# Mutating a helical minibinder against an HNH domain-containing protein

The binder covered a largely helical surface near the C-terminus of the target, an HNH domain-containing protein from the Bacteroidota/Chlorobiota group. Leucines and other nonpolar side chains lined this surface, with arginines and glutamates along its borders and a loop and the target's N-terminus to one side. Every structure and every change in binding described here came from a computational model, and none was measured.

Target sequence: MSELPFREVPPKRSYAGKKLSDYRRYKDFLAQDFENRCGYTYCLDFWFGGKPNFQIDHFKPKSKFPDLETDYDNLVYSCSFVNRAKSDDVGSYLDPVNEDYNTHFYRDELGNIYPRTESEAARYMYIRLKLYLKRHSIIWMLDQLEQRMFILQELIEHSQNELAKSLLVEVTMRYNNYKRHLRAIQ

Starting binder sequence: SKEEKKKEYLELLKIIMKIVKEKIKNPKSKEEKKESKINKYIAKQFYKLPGLFESLYPIFMKNYKKLKQ

Modelled complex:
């Protein structure tokens, strides 16, 4: 099994200002701290229409933990699919900032998320948050291909590198195939 | 056979890196040295996804053969 890490860069919580009375005011700080990626899937918000279409998830749900509603340390930047699936469930969840997700989850070569069998919380989240959905792996792979397309394009523009030219053709074809798959499931 | 697949990916990377390192140490020109450093960087970016790297390996090797001619 060729295991890939779940994520390259863990999110952080760097807001140190005054406690805000409306948790929605934290969105820009959360987007920056999570590098515009969902805390639970690592998918870039670009593929969902950007920051306006992402949600602020209360890790411990506000319906059951109202005192934590405006606590920045309880907030997660999340895509709408996962936020809706989690809802106000209180179960075995891993905080994406406080826990090392790479020790609980991994990806196969296609980007599919899998829980490690020894992690009860990862197994719970896998089912509860529907991390098995193909959409998550397709969006992750589109992001991986796009990053390489940008690198190759820059190298072509600045150096006329022949390897980059050959690779860009093939990577673009795969990118378009993944885009067709994504369109088919939306 | 997934451990065998991982070994195969690593061997493909080692082959490319050996070729590139030799071209950097013994360039035919300043331009060849620069190109080889760029190709090394490209190979490393693609190897982060070993399945993608393996599927594109013929393109990497064709580029090397072209440079030798």
């Amino acid at each position: 099994m060729s295991e890939l890490p779940f994520r390259e860069v863990p999110p952080k919580r760097s807001y140190a200002g005054k406690k805000l009375s409306d948790y929605r005011r934290y969105k820009d700080f959360l987007a920056q701290d999570f590098e515009n990626r969902c805390g639970y899937t690592y998918c870039l918000d670009f593929w969902f229409g950007g920051k306006p279409n992402f949600q602020i998830d209360h890790f411990k749900p506000k319906s059951k933990f109202p005192d934590l509603e405006t606590d920045y340390d309880n907030l997660v930047y999340s895509c709408s699919f996962v936020n809706r699936a989690k809802s106000d469930d209180v179960g075995s969840y891993l905080d994406p900032v406080n826990e090392d997700y790479n020790t609980h989850f991994y990806r196969d070569e296609l980007g599919n998320i899998y829980p490690r069998t020894e992690s009860e919380a990862a197994r719970y989240m896998y089912i509860r948050l529907k991390l098995y959905l193909k959409r998550h792996s397709i969006i992750w792979m589109l992001d991986q291909l796009e990053q390489r397309m940008f690198i190759l394009q820059e190298l072509i523009e600045h150096s006329q590198n022949e390897l980059a030219k050959s690779l860009l053709v093939e990577v673009t074809m795969r990118y378009n195939n993944y885009k067709r798959h994504l369109r088919a499931i939306q | 056979s997934k451990e065998e697949k991982k070994k195969e990916y690593l061997e493909l990377l080692k082959i490319i890196m050996k070729i590139v390192k030799e071209k950097i140490k013994n360039p035919k020109s300043k331009e060849e040295k620069k190109e080889s450093k760029i190709n090394k960087y490209i190979a490393k970016q693609f190897y982060k996804l070993p399945g993608l790297f393996e599927s594109l390996y013929p393109i990497f090797m064709k580029n090397y053969k072209k440079l030798k001619q």

The starting binder had 69 residues and made most of its contacts through its second and third helices and the loop between them. From helix 2, I38, I42 and F46 lay along a nonpolar strip that included target L152, L155, L163, L167 and V171. From helix 3, L56, I59 and F60 converged on target L167, while the loop residue L49 reached target W140, Q144 and R148. A script chose the mutations, and each round was built on and compared with the best design so far.

## Round 1: V20L/Q45L

The double mutation V20L/Q45L gave a predicted gain in affinity. Position 20, in binder helix 1, had no persistent contact with the target as either valine or leucine. In helix 2, Q45 had formed a backbone hydrogen bond with target R148. L45 kept that bond and also rested against R148 and I151, while binder Y41 came into contact with target I151 and L155.

Leucine plausibly suited the nonpolar surface of I151 and the hydrocarbon stem of R148 better than a polar amide did, although this round could not separate the two mutations. Both were carried forward.

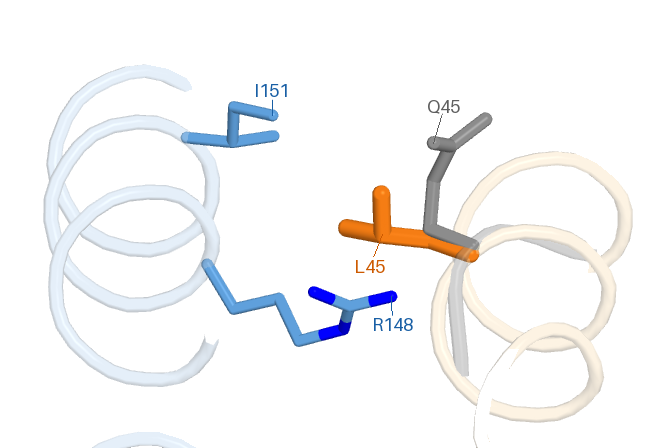
Q45L beside target R148 and I151, with the old side chain in gray, the new one in orange and target residues in blue. Here and below, any dashes link polar atoms that lie close in one sampled model; the text follows the consensus of the predictions, so the two can differ.

## Round 2: K6F/F46Y

Predicted affinity was far lower with K6F/F46Y, and the model could no longer place the binder with confidence. Binder K6, in helix 1, had formed a salt bridge with target E109, which phenylalanine cannot do. F46 had sat among target R148, L152, L167 and V171, where the added hydroxyl of tyrosine might have lacked room or a hydrogen-bonding partner. Either mutation, or both, could have been responsible, and neither was kept.

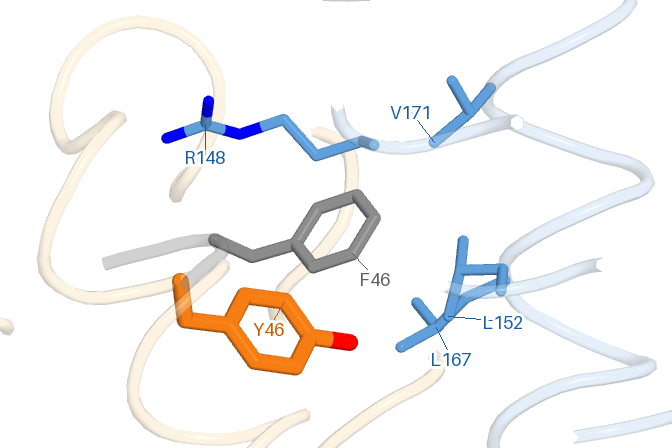
F46Y with target R148, L152, L167 and V171.

## Round 3: E54H

E54H left predicted affinity about the same. E54, in binder helix 3, had lain near the like charge of target E109, whereas the histidine made no lasting contact with the target. Removing a repulsion might seem useful, but this one was probably weak, as charges exposed to water often are. The glutamate was retained.

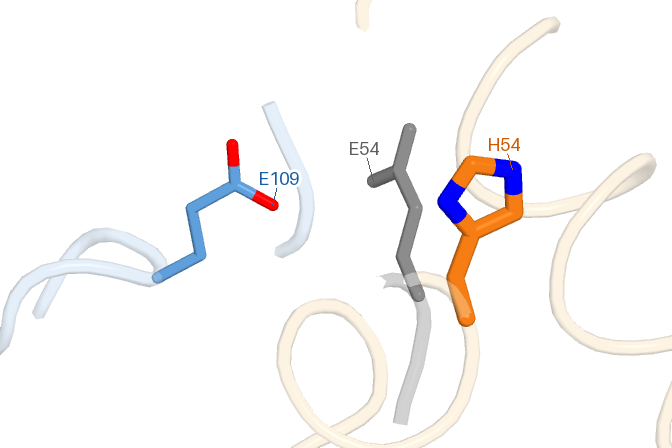
E54H and target E109.

## Round 4: I15E

I15E was expected to help binding. Neither the old nor the new side chain at this helix 1 position held a contact with the target. Elsewhere, binder L49 gained a contact with target M141, while L45 lost its side-chain contact with R148 and L56 drew away from L167 and R174.

These shifts did not explain the gain. An indirect effect on the binder's fold or positioning was possible, since glutamate is generally well suited to an exposed helical site. I15E joined V20L/Q45L in the best design so far.

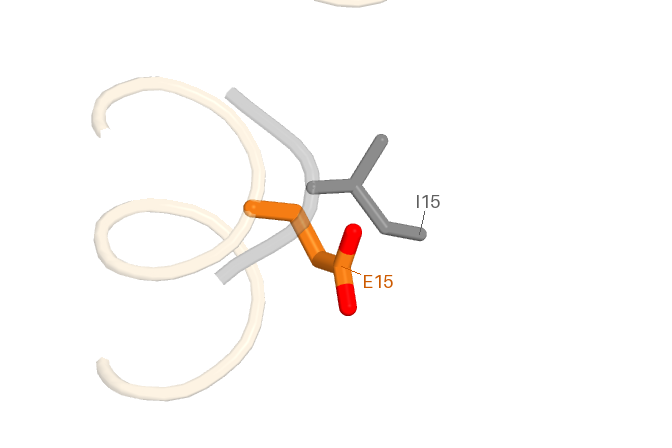
I15E, with no target residue near enough to be drawn.

## Round 5: K48R

Exchanging lysine for arginine in K48R made little difference to predicted affinity. K48, at the end of binder helix 2, had only grazed target L4 and R148, and the arginine grazed L4 alone. The contact between binder L49 and target M141 was lost. A swap that preserved the charge at such a peripheral site probably had little to alter, and it was not adopted.

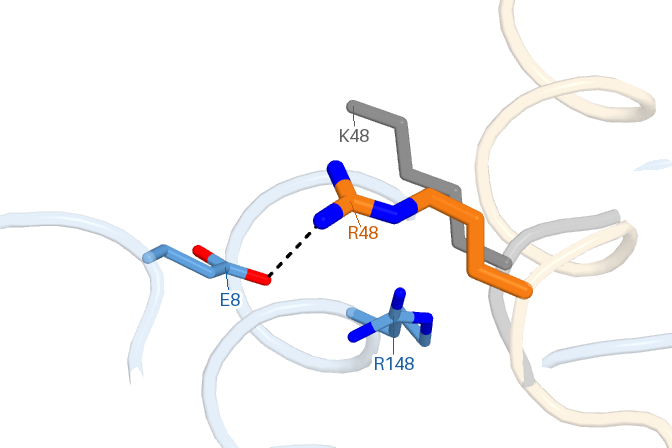
K48R with target E8 and R148.

## Round 6: L45V/G51A

L45V/G51A produced neither a clear predicted gain nor a clear loss. Like leucine, V45 kept the backbone hydrogen bond to target R148 and lay against I151. In the binder's loop, G51 had been at the fringe of target E109, L110 and R174, and alanine made firmer contact with E109.

A smaller nonpolar residue at 45 and a methyl group at 51 thus appeared tolerable together, although opposing effects could have cancelled. The design kept L45 and G51.

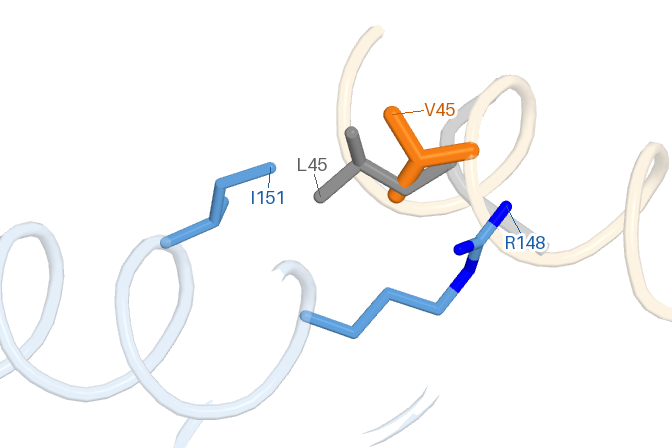
L45V beside target R148 and I151.

## Round 7: F46V/I59V

A large predicted loss followed F46V/I59V, for which no reliable binding arrangement emerged. Binder F46 had contacted target R148, L152, L167 and V171, and I59, in helix 3, had contacted S166, L167 and E170. Both replacements were nonpolar but smaller, so they may have left gaps around target L167. The share due to each was unknown, and the pair was discarded.

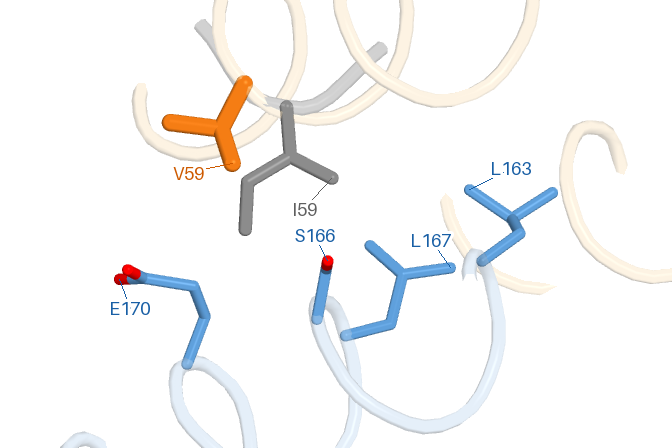
I59V with target L163, S166, L167 and E170.

## Round 8: F46L

On its own, F46L was expected to hurt binding severely. Where the phenylalanine had spanned target R148, L152, L167 and V171, leucine reached only L167. Binder L45 regained its contact with R148, and L56 its contact with L167, but these did not compensate.

Nonpolar character alone was therefore insufficient at position 46. The broad, flat ring was probably needed to fill the space between these target residues. That reading also fitted the round containing F46V, while the round containing F46Y left open whether a more polar ring could serve. F46 stayed.

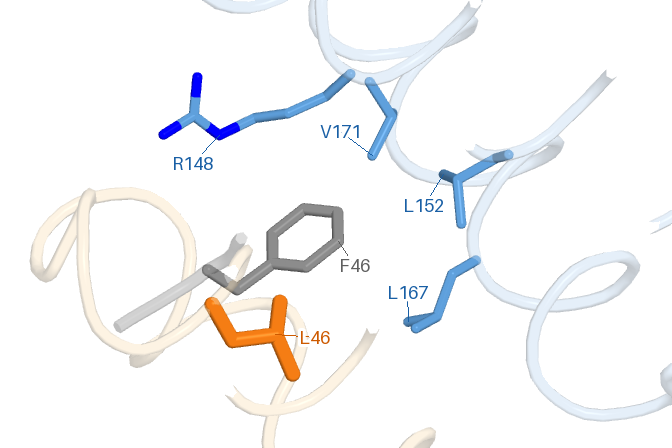
F46L among target R148, L152, L167 and V171.

## Round 9: L56D

L56D lowered predicted affinity sharply and left the binder's position uncertain. In the best design so far, this helix 3 leucine had leaned on target E170, close to L167. Aspartate would have put a negative charge beside that glutamate and removed nonpolar bulk, and it is also a poorer helix former than leucine. The mutation was dropped.

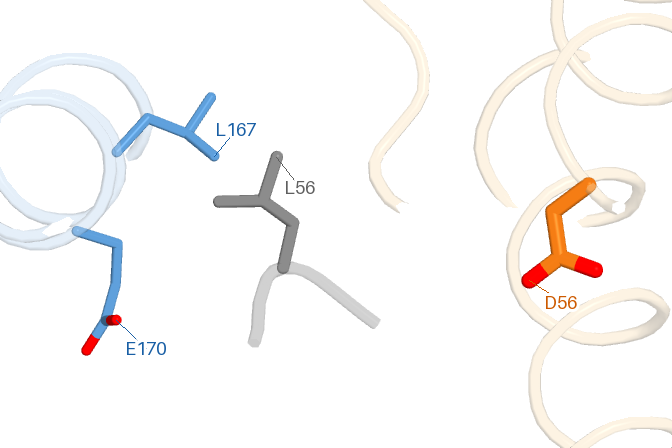
L56D laid onto the earlier design's pose, with target L167 and E170.

## Round 10: L56R

L56R also brought a large predicted loss, again without a dependable model of the complex. Arginine could in principle have paired with target E170, the residue that L56 touched, so charge repulsion could not account for both results at this position. More likely, the site needed a nonpolar side chain at the edge of the target's leucine-rich strip, or within the binder's own core, and accommodated either charge poorly. L56 was retained.

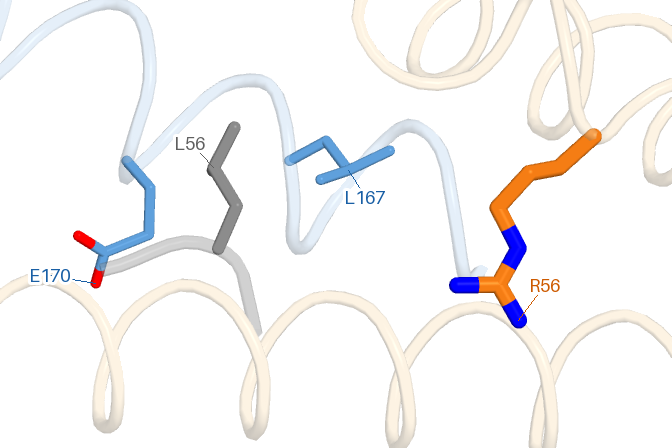
L56R laid onto the earlier design's pose, with target L167 and E170.

## Round 11: L52V

Predicted affinity was higher with L52V. In the binder's loop, L52 had pressed against target L145 and R174, which the shorter valine only brushed. However, binder P50 gained contacts with target L4 and E109, and L56 returned to L167.

The smaller side chain may have let the loop and the start of helix 3 settle more favorably, so that contact given up at one position was recovered by its neighbors. L52V was carried forward with I15E/V20L/Q45L.

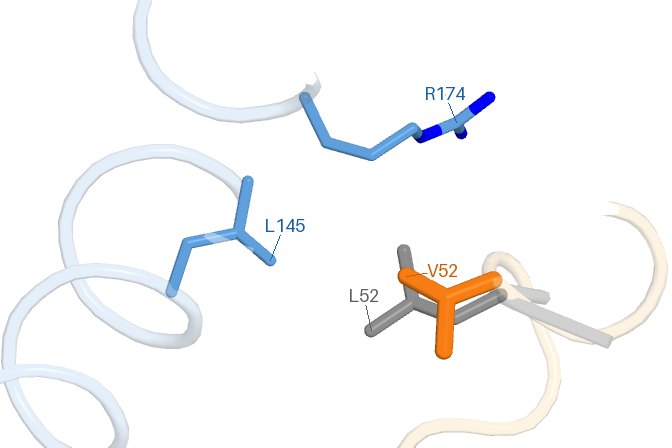
L52V with target L145 and R174.

## Round 12: K6R

With K6R, predicted affinity was essentially unchanged. Binder K6 had lain against target E109 and formed a salt bridge with it, whereas arginine touched E109 and M1 without that bridge. Binder E3 was no longer close to the like charge of E109, and L56 lost a contact with target V171. These changes may have balanced, or the salt bridge may have contributed little. Lysine remained in place.

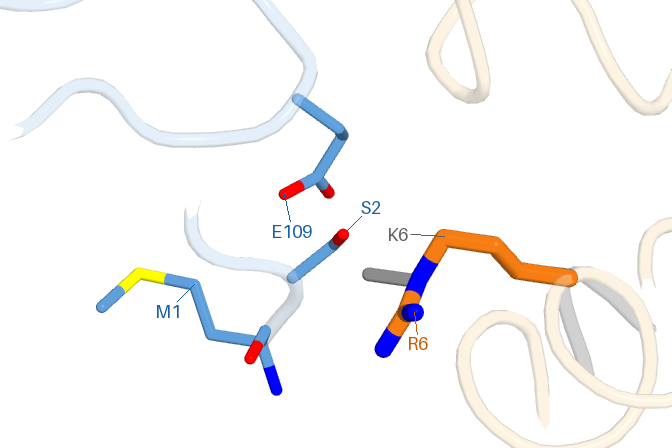
K6R near target M1, S2 and E109.

## Round 13: L45Q

Restoring the original glutamine with L45Q was expected to hurt binding. Q45 preserved both the backbone hydrogen bond to target R148 and the contact with I151. Around it, binder L49 lost target M141 and R148 but gained L4, and V52 reached M141. Binder K2 formed a salt bridge with target E109, while E3 moved away from that residue.

Even with these apparently favorable charge changes, the variant fared worse. This round isolated position 45 and supported a contribution from Q45L in round 1. Together with the tolerance of valine in round 6, it suggested that a nonpolar side chain was preferred beside target I151. L45 was kept.

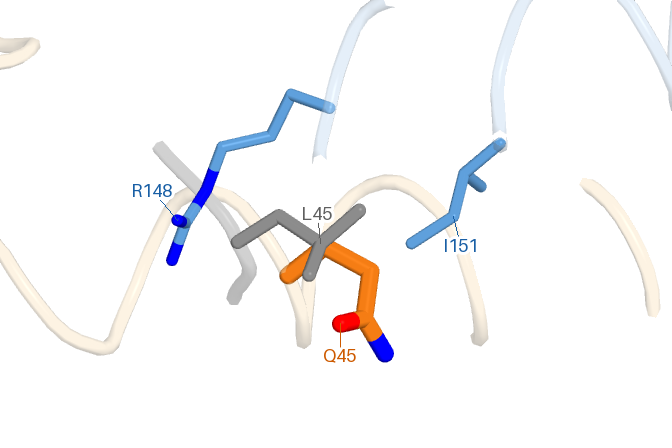
L45Q beside target R148 and I151.

## Round 14: Y41N

Y41N had no appreciable effect on predicted affinity. Y41, in binder helix 2, had rested on target I151, but asparagine made no sustained contact, and binder I38 also lost its contact with target N161. These contacts seemed dispensable, perhaps because they lay at the rim of the interface. The mutation was not taken forward.

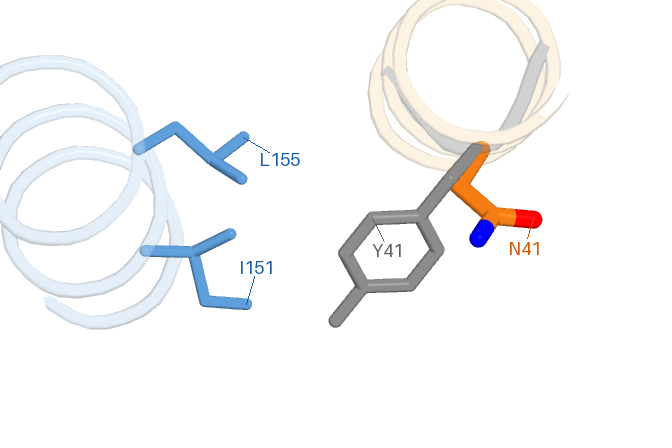
Y41N with target I151 and L155.

## Round 15: G51H

G51H led to a predicted loss. The histidine contacted target E109 and L110, which the loop glycine had scarcely reached. Binder V52 gained target M141, and F53 gained L145 and R148, but P50 lost L4 and E109, and L49 lost M141.

The bulky ring appeared to rearrange the loop, undoing the P50 contacts that had accompanied L52V. Because alanine had been tolerated here alongside L45V, size seemed a likelier cause than a strict need for glycine. G51 was retained.

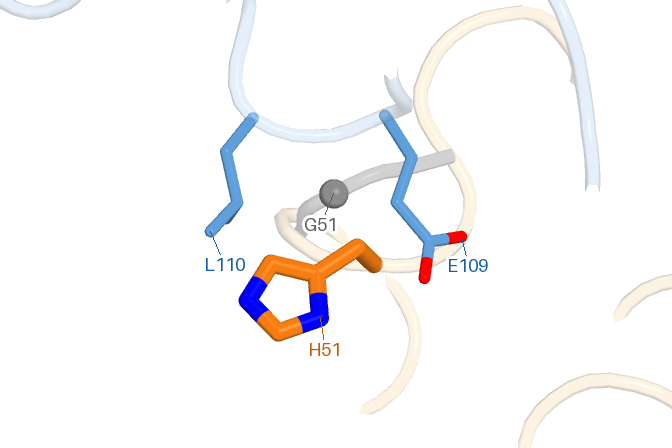
G51H with target E109 and L110.

## The final design

The best design overall came from round 11 and carried I15E/V20L/Q45L/L52V. Its predicted affinity was far higher than that of the starting binder, and its interface was modelled with confidence.

Final binder sequence: SKEEKKKEYLELLKEIMKILKEKIKNPKSKEEKKESKINKYIAKLFYKLPGVFESLYPIFMKNYKKLKQ

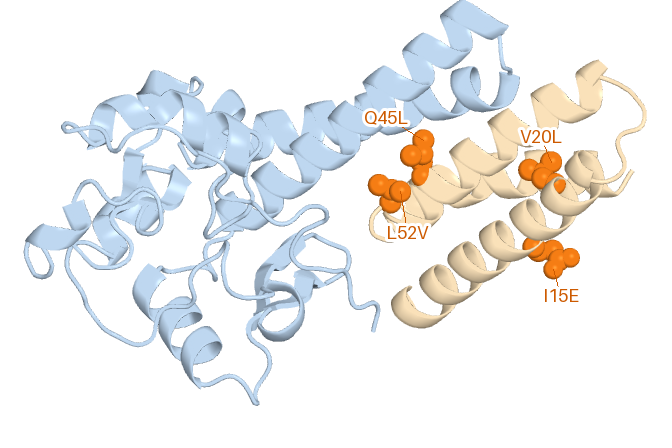
The whole final complex, with the target in pale blue, the binder in pale orange and the side chains that differ from the start as orange spheres.

## What the predictions favored at this surface

The predictions favored close nonpolar coverage of the target's helical strip. The clearest requirements were phenylalanine at binder position 46, among target R148, L152, L167 and V171, and leucine at 56, beside L167, E170 and V171. Position 45 favored a nonpolar residue next to target I151. Binder I38, I42, L49, I59 and F60 completed the nonpolar face, and N39 formed a hydrogen bond with target N161, although none of these was mutated alone.

The binder's loop did best with compact side chains, with valine preferred to leucine at 52 and glycine to histidine at 51. Glutamate at 15 was favored without touching the target, whereas the value of V20L was never isolated. The single mutations at 6, 41, 48 and 54 barely altered predicted affinity, so adjusting peripheral charges offered little. The changes to avoid, according to the model, were shrinking F46, placing either charge at 56, returning to glutamine at 45 and adding bulk at 51.